Reshaping a minibinder against a polyketide cyclase

A phenylalanine set in a loop, between another phenylalanine and a glycine, is the landmark of this largely nonpolar site on a polyketide cyclase from Alphaproteobacteria. Facing it is a helical minibinder of 68 residues. All structures and binding changes here are computed predictions, not lab measurements.

The target sequence: MRMTLAAALVFAALGSPALASDQETVRAFYTDVLTDPAGTTEERYYELFSPDVVSIPAPPGGEGAQGMLNTIAFLGQVVPDLVWEPQEIIDLDDGRFVVRSLFRGTPVGPFFGVDPATGKSFEAMSIDILTVENGRIVLTYHLEDWTSVVAQLTAE

The starting binder: RRRFRFDFFDFSGFDFKNFRFPKTPEEAKAMAREFLERLKSSDDDDEDRRDLLYALFFLSMAAYFLSQ

The predicted pose of the binder on its target:
């Protein structure tokens, strides 16, 4: 008894995805790039982001797409359990989205100069304004409550 | 293989007297501990808090990448 390749192809064809909406692209930034950052690939990143993306302020890992990828790689090593969950995605109907998120994790390496030995976790809020053009994110304004993160990691 | 480059980092508006890019993981960690103490001793309206947080993120990245 054997399943044929034709049967596998029929299931794949019947399950073929619809084109992602801009809101699906925006959500995928959080689910596929920021969450589980060690699992993020350049291929997936560039499906969601223009190679010419601008982030304001510049990511800690440097400007543009490479800066964001450097930051993601670091987070994957230091906060491997990072989860970044959109709480609210507001479509402005002009290609822009306002996203309010909660992000959380438990660092396993030094983070903001804080030794991870205590095993402390953080949960904090972020707000992003994302511009999508031609199905890809081209501009991010972003703000994360890092003050709260450091306070939680250093609490007695 | 992708290597960390210090000339990536743009510290526009970041003004720490005598700031030097760390050359070893140990230097990066020591600088981060110093900046963390400055952050912990700052008050809520200290103008430098945002810059301190950015520097701390950078130094944590530097410590990691220099140790590779």
């Amino acid at each position: 008894m054997r399943m044929t390749l034709a049967a596998a192809l029929v299931f794949a064809a019947l399950g073929s995805p619809a084109l992602a909406s801009d809101q699906e692209t925006v959500r995928a930034f959080y689910t596929d790039v920021l969450t589980d950052p060690a699992g993020t690939t350049e291929e997936r990143y560039y499906e969601l982001f223009s190679p010419d993306v601008v982030s304001i302020p510049a990511p800690p890992g440097g400007e543009g797409a490479q800066g964001m990828l450097n930051t993601i790689a670091f987070l994957g090593q230091v906060v491997p359990d990072l989860v970044w969950e959109p709480q609210e995605i507001i479509d402005l109907d002009d290609g822009r989205f306002v996203v309010r998120s909660l992000f959380r994790g438990t660092p396993v390496g030094p983070f903001f100069g804080v030794d991870p030995a205590t095993g402390k976790s953080f949960e904090a809020m972020s707000i992003d304004i994302l511009t999508v053009e031609n199905g890809r994110i081209v501009l991010t304004y972003h703000l994360e409550d890092w003050t709260s993160v450091v306070a939680q990691l250093t609490a007695e | 293989r992708r290597r960390f480059r210090f000339d990536f980092f743009d510290f526009s508006g970041f003004d720490f007297k005598n700031f030097r890019f760390p050359k070893t993981p140990e230097e990066a960690k020591a600088m981060a501990r110093e900046f963390l103490e400055r952050l912990k001793s700052s008050d809520d309206d200290d103008e430098d808090r945002r810059d301190l947080l950015y520097a701390l993120f950078f130094l944590s990245m530097a410590a990691y990448f220099l140790s590779q």

The binder's third helix lies along the site, presenting Leu53, Tyr54, Leu56, Phe57, Ser60, Met61, Tyr64 and Phe65. It meets the target's landmark, Phe112, a second loop around Pro60, and the helices bearing Phe74 and Trp146. The binder's other helices contribute Phe8, Phe9, Leu36 and Leu39. Each mutant is made from the best design so far, the incumbent, and replaces it only if predicted to bind better.

What happens to affinity when the binder's Ala62 is changed to Ile? Predicted affinity falls. Ala62, on the third helix, has no steady contact with the target, so contacts don't explain why the mutant cannot be placed with confidence.

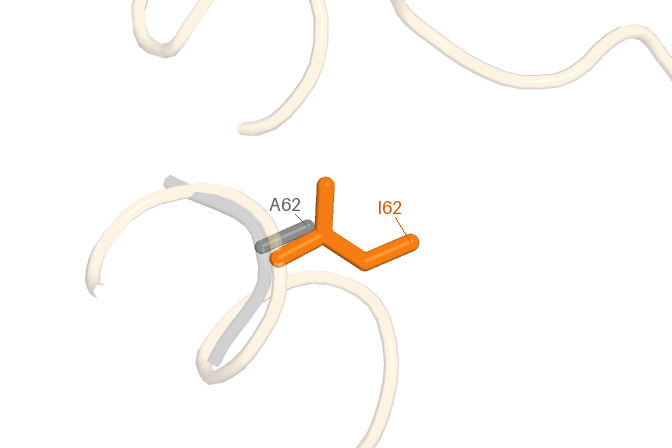
Ala62 to Ile, with the old side chain gray and the new one orange; target residues, blue in close-ups, are too distant to appear here. These views use one predicted model apiece and draw its polar contacts as dashes; the description keeps to bonds found in a majority of the models.

Would a mutant with Leu39 to Met and Phe57 to Tyr bind less well than the incumbent? Yes, far less well, by prediction. Leu39 rests on the target's Val150, while Phe57 nestles among its Pro60, Phe74, Phe111, Phe112 and Trp146. Burying a hydroxyl in that oily pocket could be costly, though the methionine may share the blame.

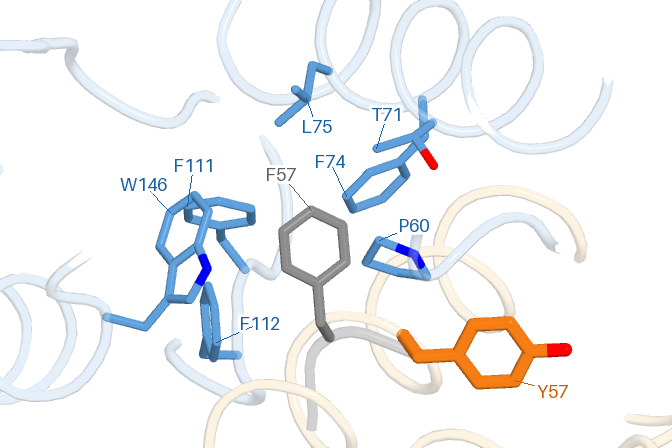
Phe57 to Tyr, overlaid on the earlier pose, with target residues including Phe74, Phe112 and Trp146.

Suppose Leu53 to Gly is introduced. What happens to binding? It is predicted to weaken. Leu53 bridges the target's Phe112 and the helix carrying Trp146, Thr147 and Val150. Glycine has no side chain to fill that space, and it may also loosen the binder's helix.

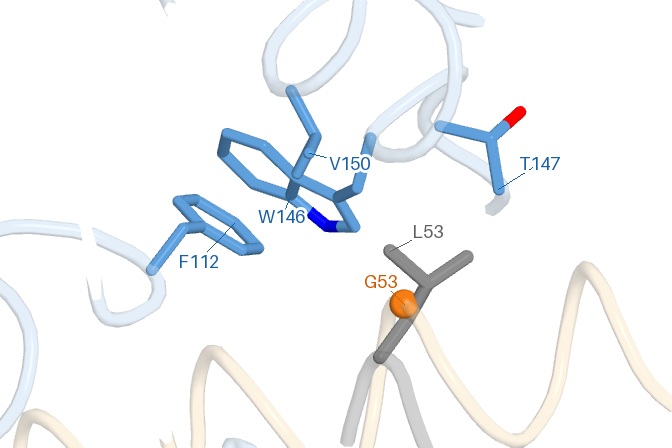
Leu53 to Gly, beside target Phe112, Trp146, Thr147 and Val150.

What do Arg2 to Gln and Tyr54 to Val do to affinity? Computed affinity holds about steady. Valine gives up the tyrosine's hydrogen bond to the backbone of target Ala58 and its packing against Pro60. The binder's Phe8 also leaves target Gly62, while Gln2 only grazes target Gln66. The lost contacts therefore look dispensable.

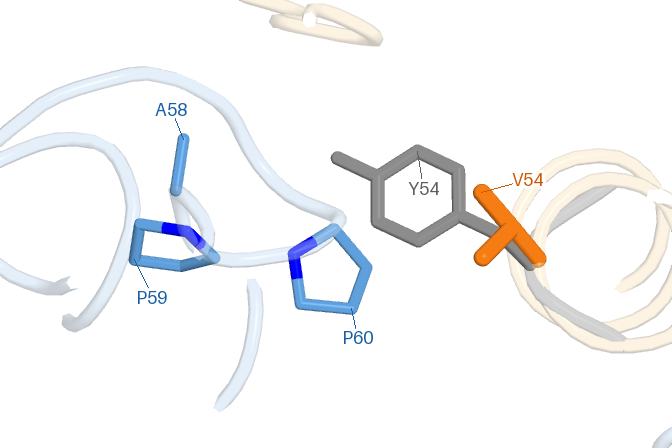
Tyr54 to Val, beside target Ala58, Pro59 and Pro60.

Would the Leu56 to Pro mutant be a weaker binder than the incumbent? Yes, it is modelled as far weaker. Leu56 leans on the target's Phe112 from the middle of the third helix. Proline cannot donate a backbone hydrogen bond, so it probably distorts the helix as well as disturbing that contact.

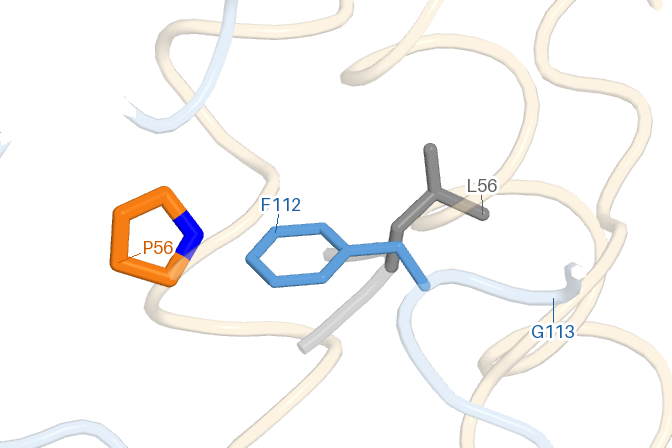
Leu56 to Pro, overlaid on the earlier pose, near target Phe112 and Gly113.

Suppose the binder takes Phe8 to Tyr and Phe57 to Val. How does it fare? Predicted binding weakens sharply. In the incumbent, Phe8 lies against target Gly62 and Phe57 fills the aromatic pocket. A short, branched valine would plausibly leave much of that pocket empty, although its effect is not isolated here.

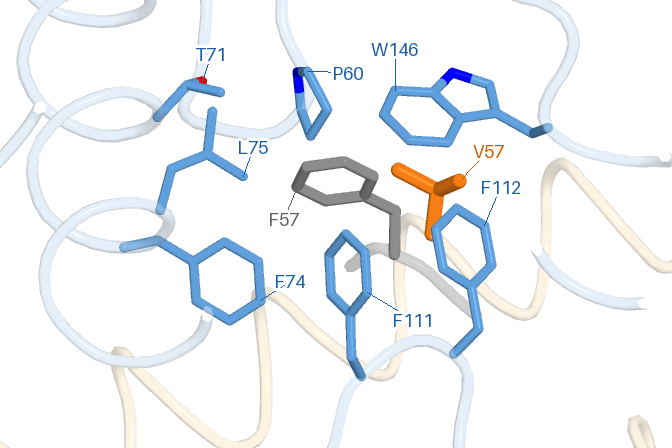
Phe57 to Val, with target residues including Pro60, Phe74, Phe112 and Trp146.

What happens to affinity with Leu56 to Phe and Phe65 to Tyr? It is predicted to fall steeply. The original side chains touch the target's Phe112 and Phe74, respectively, and no reliable pose emerges for the mutant. A ring at position 56 may crowd the target loop, the new hydroxyl may be poorly accommodated, or both.

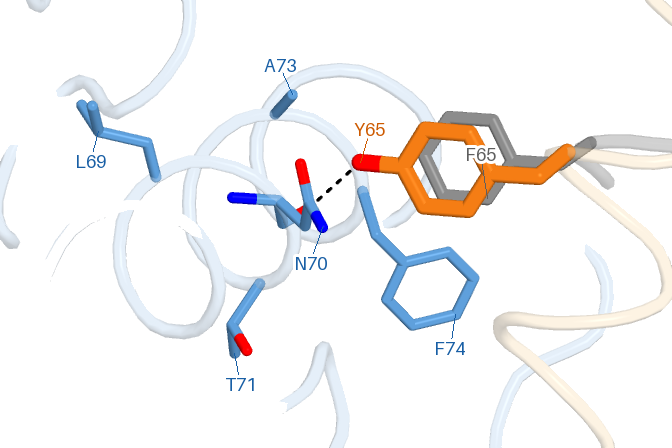
Phe65 to Tyr, with target residues including Asn70, Ala73 and Phe74.

Would pairing Arg2 to Gly with Phe65 to Tyr give weaker binding than the incumbent's? Yes, weaker in the prediction. Arg2 has no lasting target contact, which casts suspicion on the hydroxyl added near target Phe74, without proving the case. The loss is smaller than the previous one, hinting that Phe56 does harm of its own.

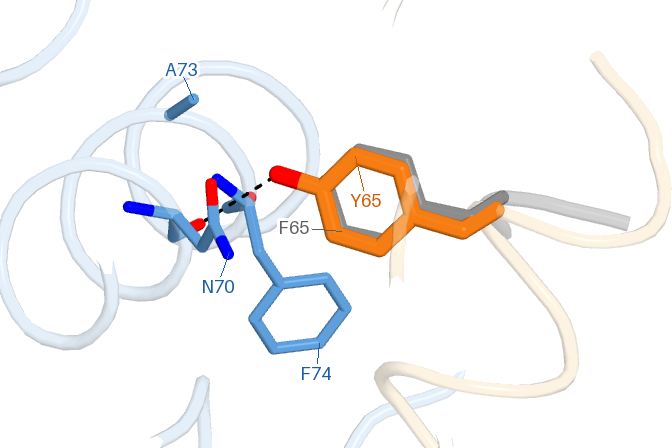
Phe65 to Tyr, beside target Asn70, Ala73 and Phe74.

Suppose Leu39 to Tyr is made alone. What becomes of binding? It is expected to improve, and this mutant becomes the incumbent. From the second helix, tyrosine sits against the target's Val150 just as leucine does. Its broad ring may cover the valine better, but no new partner accounts for the gain.

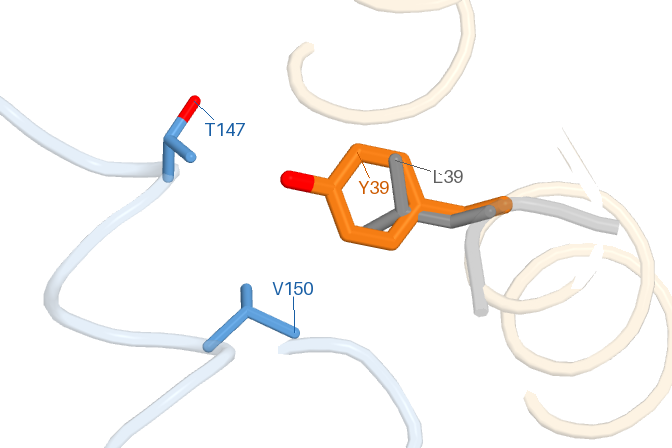
Leu39 to Tyr, beside target Thr147 and Val150.

How does affinity respond to Leu36 to Glu? Computed affinity drops a long way. Leu36, also on the second helix, covers the target's Gly113 and Val114, whereas glutamate merely brushes Phe112 and Gly113. The binder's Tyr39 and Leu53 also lose hold of target Val150. A charge seems to suit this nonpolar patch poorly enough to unsettle the packing nearby.

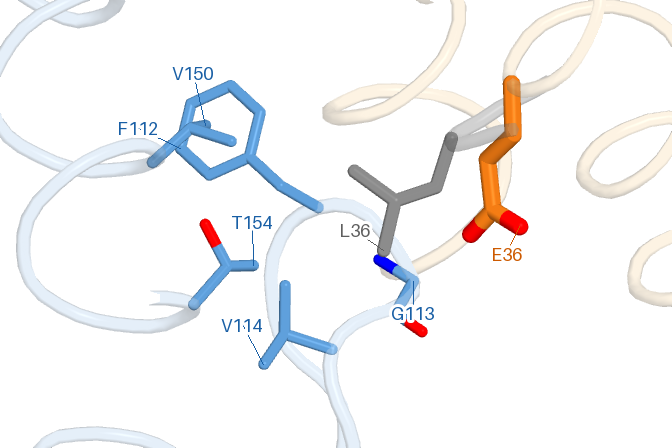
Leu36 to Glu, with target residues including Gly113, Val114 and Val150.

Would the Met61 to Ile mutant bind less well than the incumbent? Yes, the prediction is much poorer. Met61 reaches between the target's Pro60, Gly61 and Phe74. Isoleucine is also hydrophobic but branches next to the backbone, so the likely problem is shape or reach.

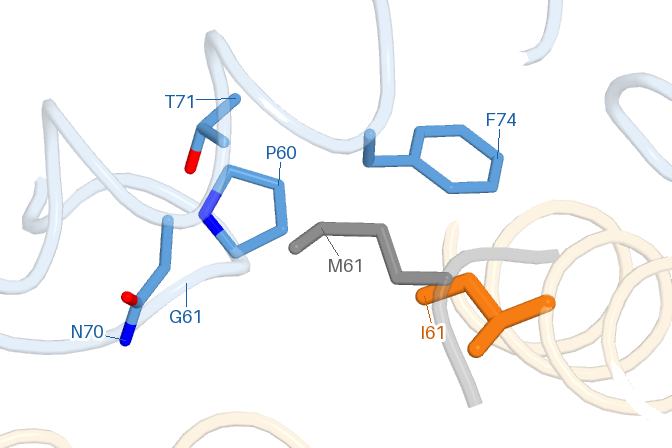
Met61 to Ile, with target residues including Pro60, Gly61 and Phe74.

Suppose Ser60 to Phe is introduced. What happens to binding? Modelled binding weakens greatly. The small serine tucks against target Phe74 and hydrogen bonds to the backbone of Phe112. A phenyl ring cannot make that bond and probably has too little room.

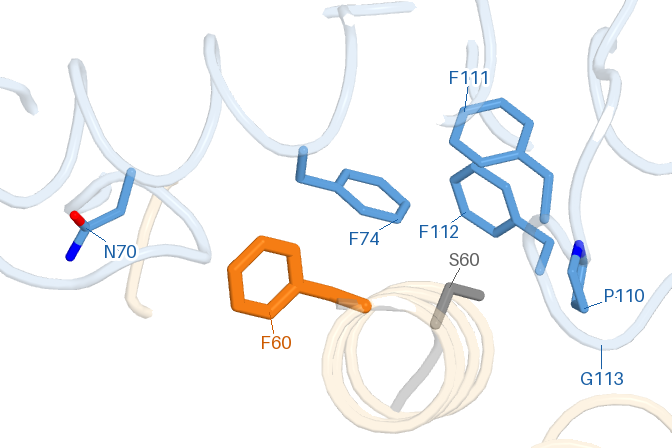
Ser60 to Phe, overlaid on the earlier pose, with target residues including Phe74 and Phe112.

What happens to affinity when Tyr39 to Phe comes with Phe57 to Leu? Predicted affinity falls. Phe39 keeps target Val150 and adds Thr147. Leu57 retains the target's Pro60 and Phe112 but no longer reaches Thr71, Phe74, Phe111 or Trp146. The underfilled pocket is the likelier cause, though removing the hydroxyl at position 39 could matter too.

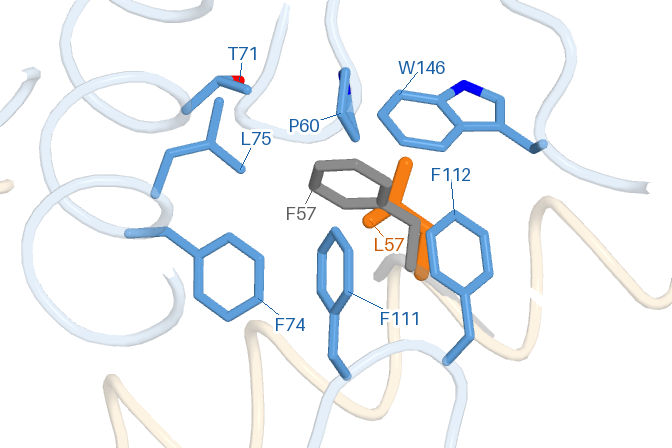
Phe57 to Leu, with target residues including Pro60, Phe74, Phe112 and Trp146.

Would a mutant with Arg1 to Pro and Arg50 to Gln bind less well than the incumbent? No, it is predicted to bind better, and both substitutions carry forward. Neither arginine holds a steady target contact, nor does Pro1. Gln50, on the third helix, just skims target Thr147, and the binder's Phe8 picks up target Glu63. These modest changes do not clearly explain the gain or show which substitution provides it.

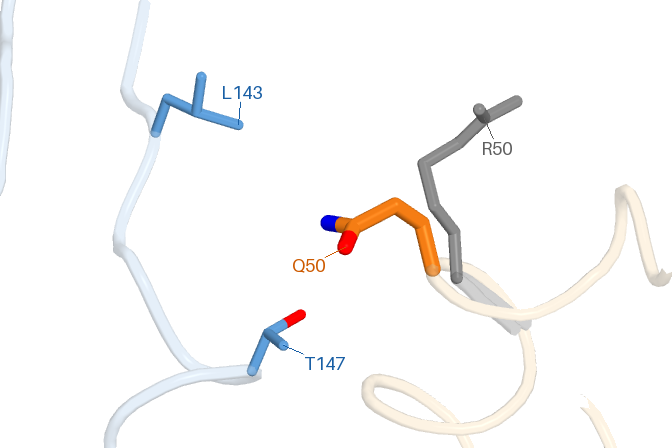
Arg50 to Gln, beside target Leu143 and Thr147.

Suppose Arg33 to His and Leu56 to Glu are made together. How does binding change? It is computed to be far weaker. Arg33 has no regular partner on the target, whereas Leu56 lies against the target's Phe112. Putting a carboxylate beside that ring is the more plausible culprit, although the pair is not separated.

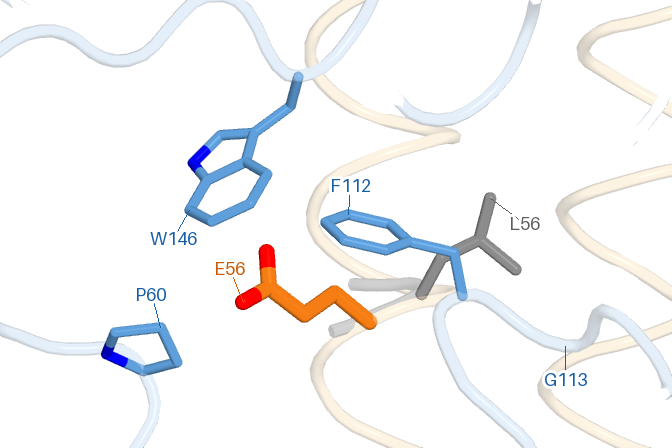
Leu56 to Glu, overlaid on the earlier pose, near target Pro60, Phe112, Gly113 and Trp146.

What do Phe58 to Asp and Met61 to Phe do to affinity? Predicted affinity rises, making this the incumbent. Position 58 only grazes target Pro60 either way. Phe61 keeps the methionine's contacts with the target's Pro60, Gly61, Asn70 and Phe74, but not Thr71. A flat ring may suit that gap where isoleucine does not, but the credit belongs to the pair.

Contacts shift elsewhere too. The binder's Lys29, Leu36 and Tyr64 gain the target's Pro110, Thr154 and Ala73, respectively. Meanwhile its Phe8 leaves target Gly62 and Glu63, and its Phe57 leaves target Thr71.

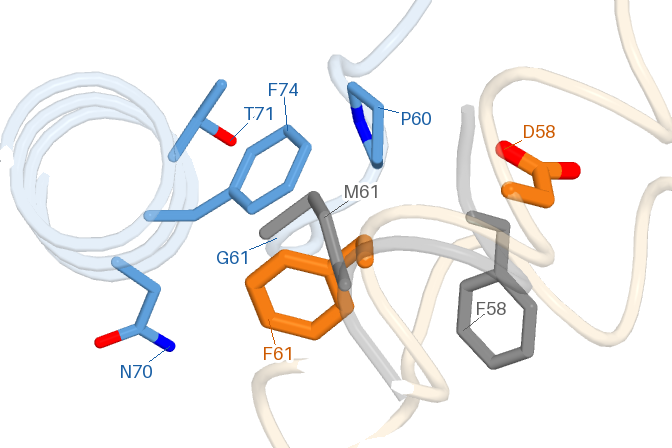
Met61 to Phe and Phe58 to Asp, with target residues including Pro60, Gly61, Asn70 and Phe74.

Would Ser12 to Leu with Phe65 to Trp leave binding weaker than the incumbent's? No, it is predicted to be about the same. Loop position 12 makes no steady target contact in either form. Phe65 by now has none either, and although tryptophan reaches target Asn70, that brings no evident benefit.

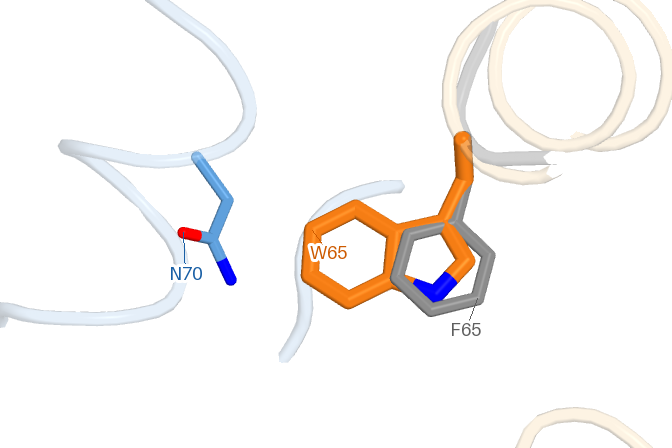
Phe65 to Trp, beside target Asn70.

Suppose the binder takes Phe14 to Glu and Tyr64 to Trp. What happens to binding? Little change is predicted, so the incumbent stays. Neither residue at loop position 14 engages the target. Trp64 covers the target's Ala73, Phe74 and Gln77 as tyrosine does, and adds a hydrogen bond to Gln77. That bond may simply replace one with water, for little net gain.

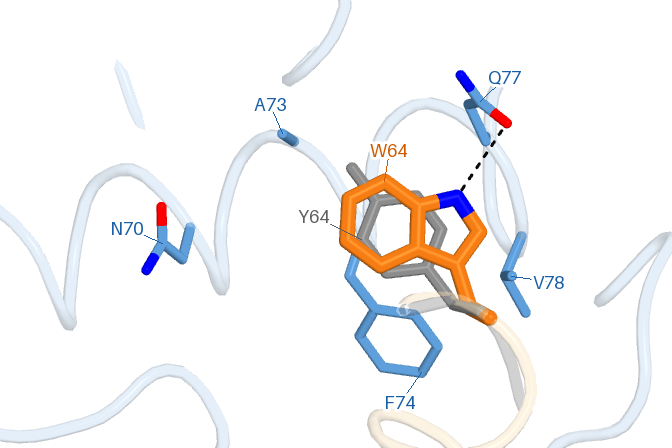
Tyr64 to Trp, with target residues including Ala73, Phe74 and Gln77.

The best design overall carries Arg1 to Pro, Leu39 to Tyr, Arg50 to Gln, Phe58 to Asp and Met61 to Phe. It is predicted to bind far better than the start, with a confidently modelled interface.

Its sequence: PRRFRFDFFDFSGFDFKNFRFPKTPEEAKAMAREFLERYKSSDDDDEDRQDLLYALFDLSFAAYFLSQ

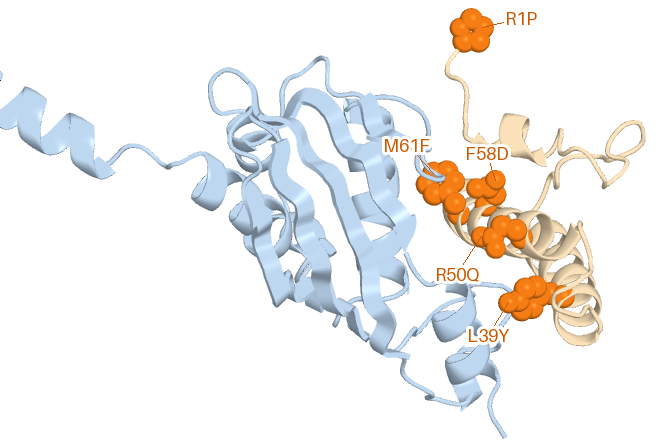
The final complex, with the target pale blue, the binder pale orange and side chains that differ from the start as orange spheres.

For this target, the predictions favor a helix with a closely fitted nonpolar face. At its center, Phe57 occupies the pocket formed by the target's Pro60, Phe74, Phe111, Phe112 and Trp146. Around it, they favor leucines at binder positions 53 and 56 against target Phe112, and a small serine at 60 bonding to that residue's backbone. Phenylalanine does well at 61, at least alongside Asp58, and either tyrosine or tryptophan serves at 64. On the second helix, the preference is for leucine at 36 over target Val114 and tyrosine at 39 over target Val150.

The predictions argue against glycine at 53, proline at 56, a negative charge at 36, a bulky ring at 60 and isoleucine at 61. With less certainty, since the evidence comes from paired substitutions, they also discourage glutamate or phenylalanine at 56, tyrosine at 65, and a smaller or hydroxyl-bearing side chain at 57. Extra contacts at the rim appear to count for less than keeping the nonpolar center snugly filled.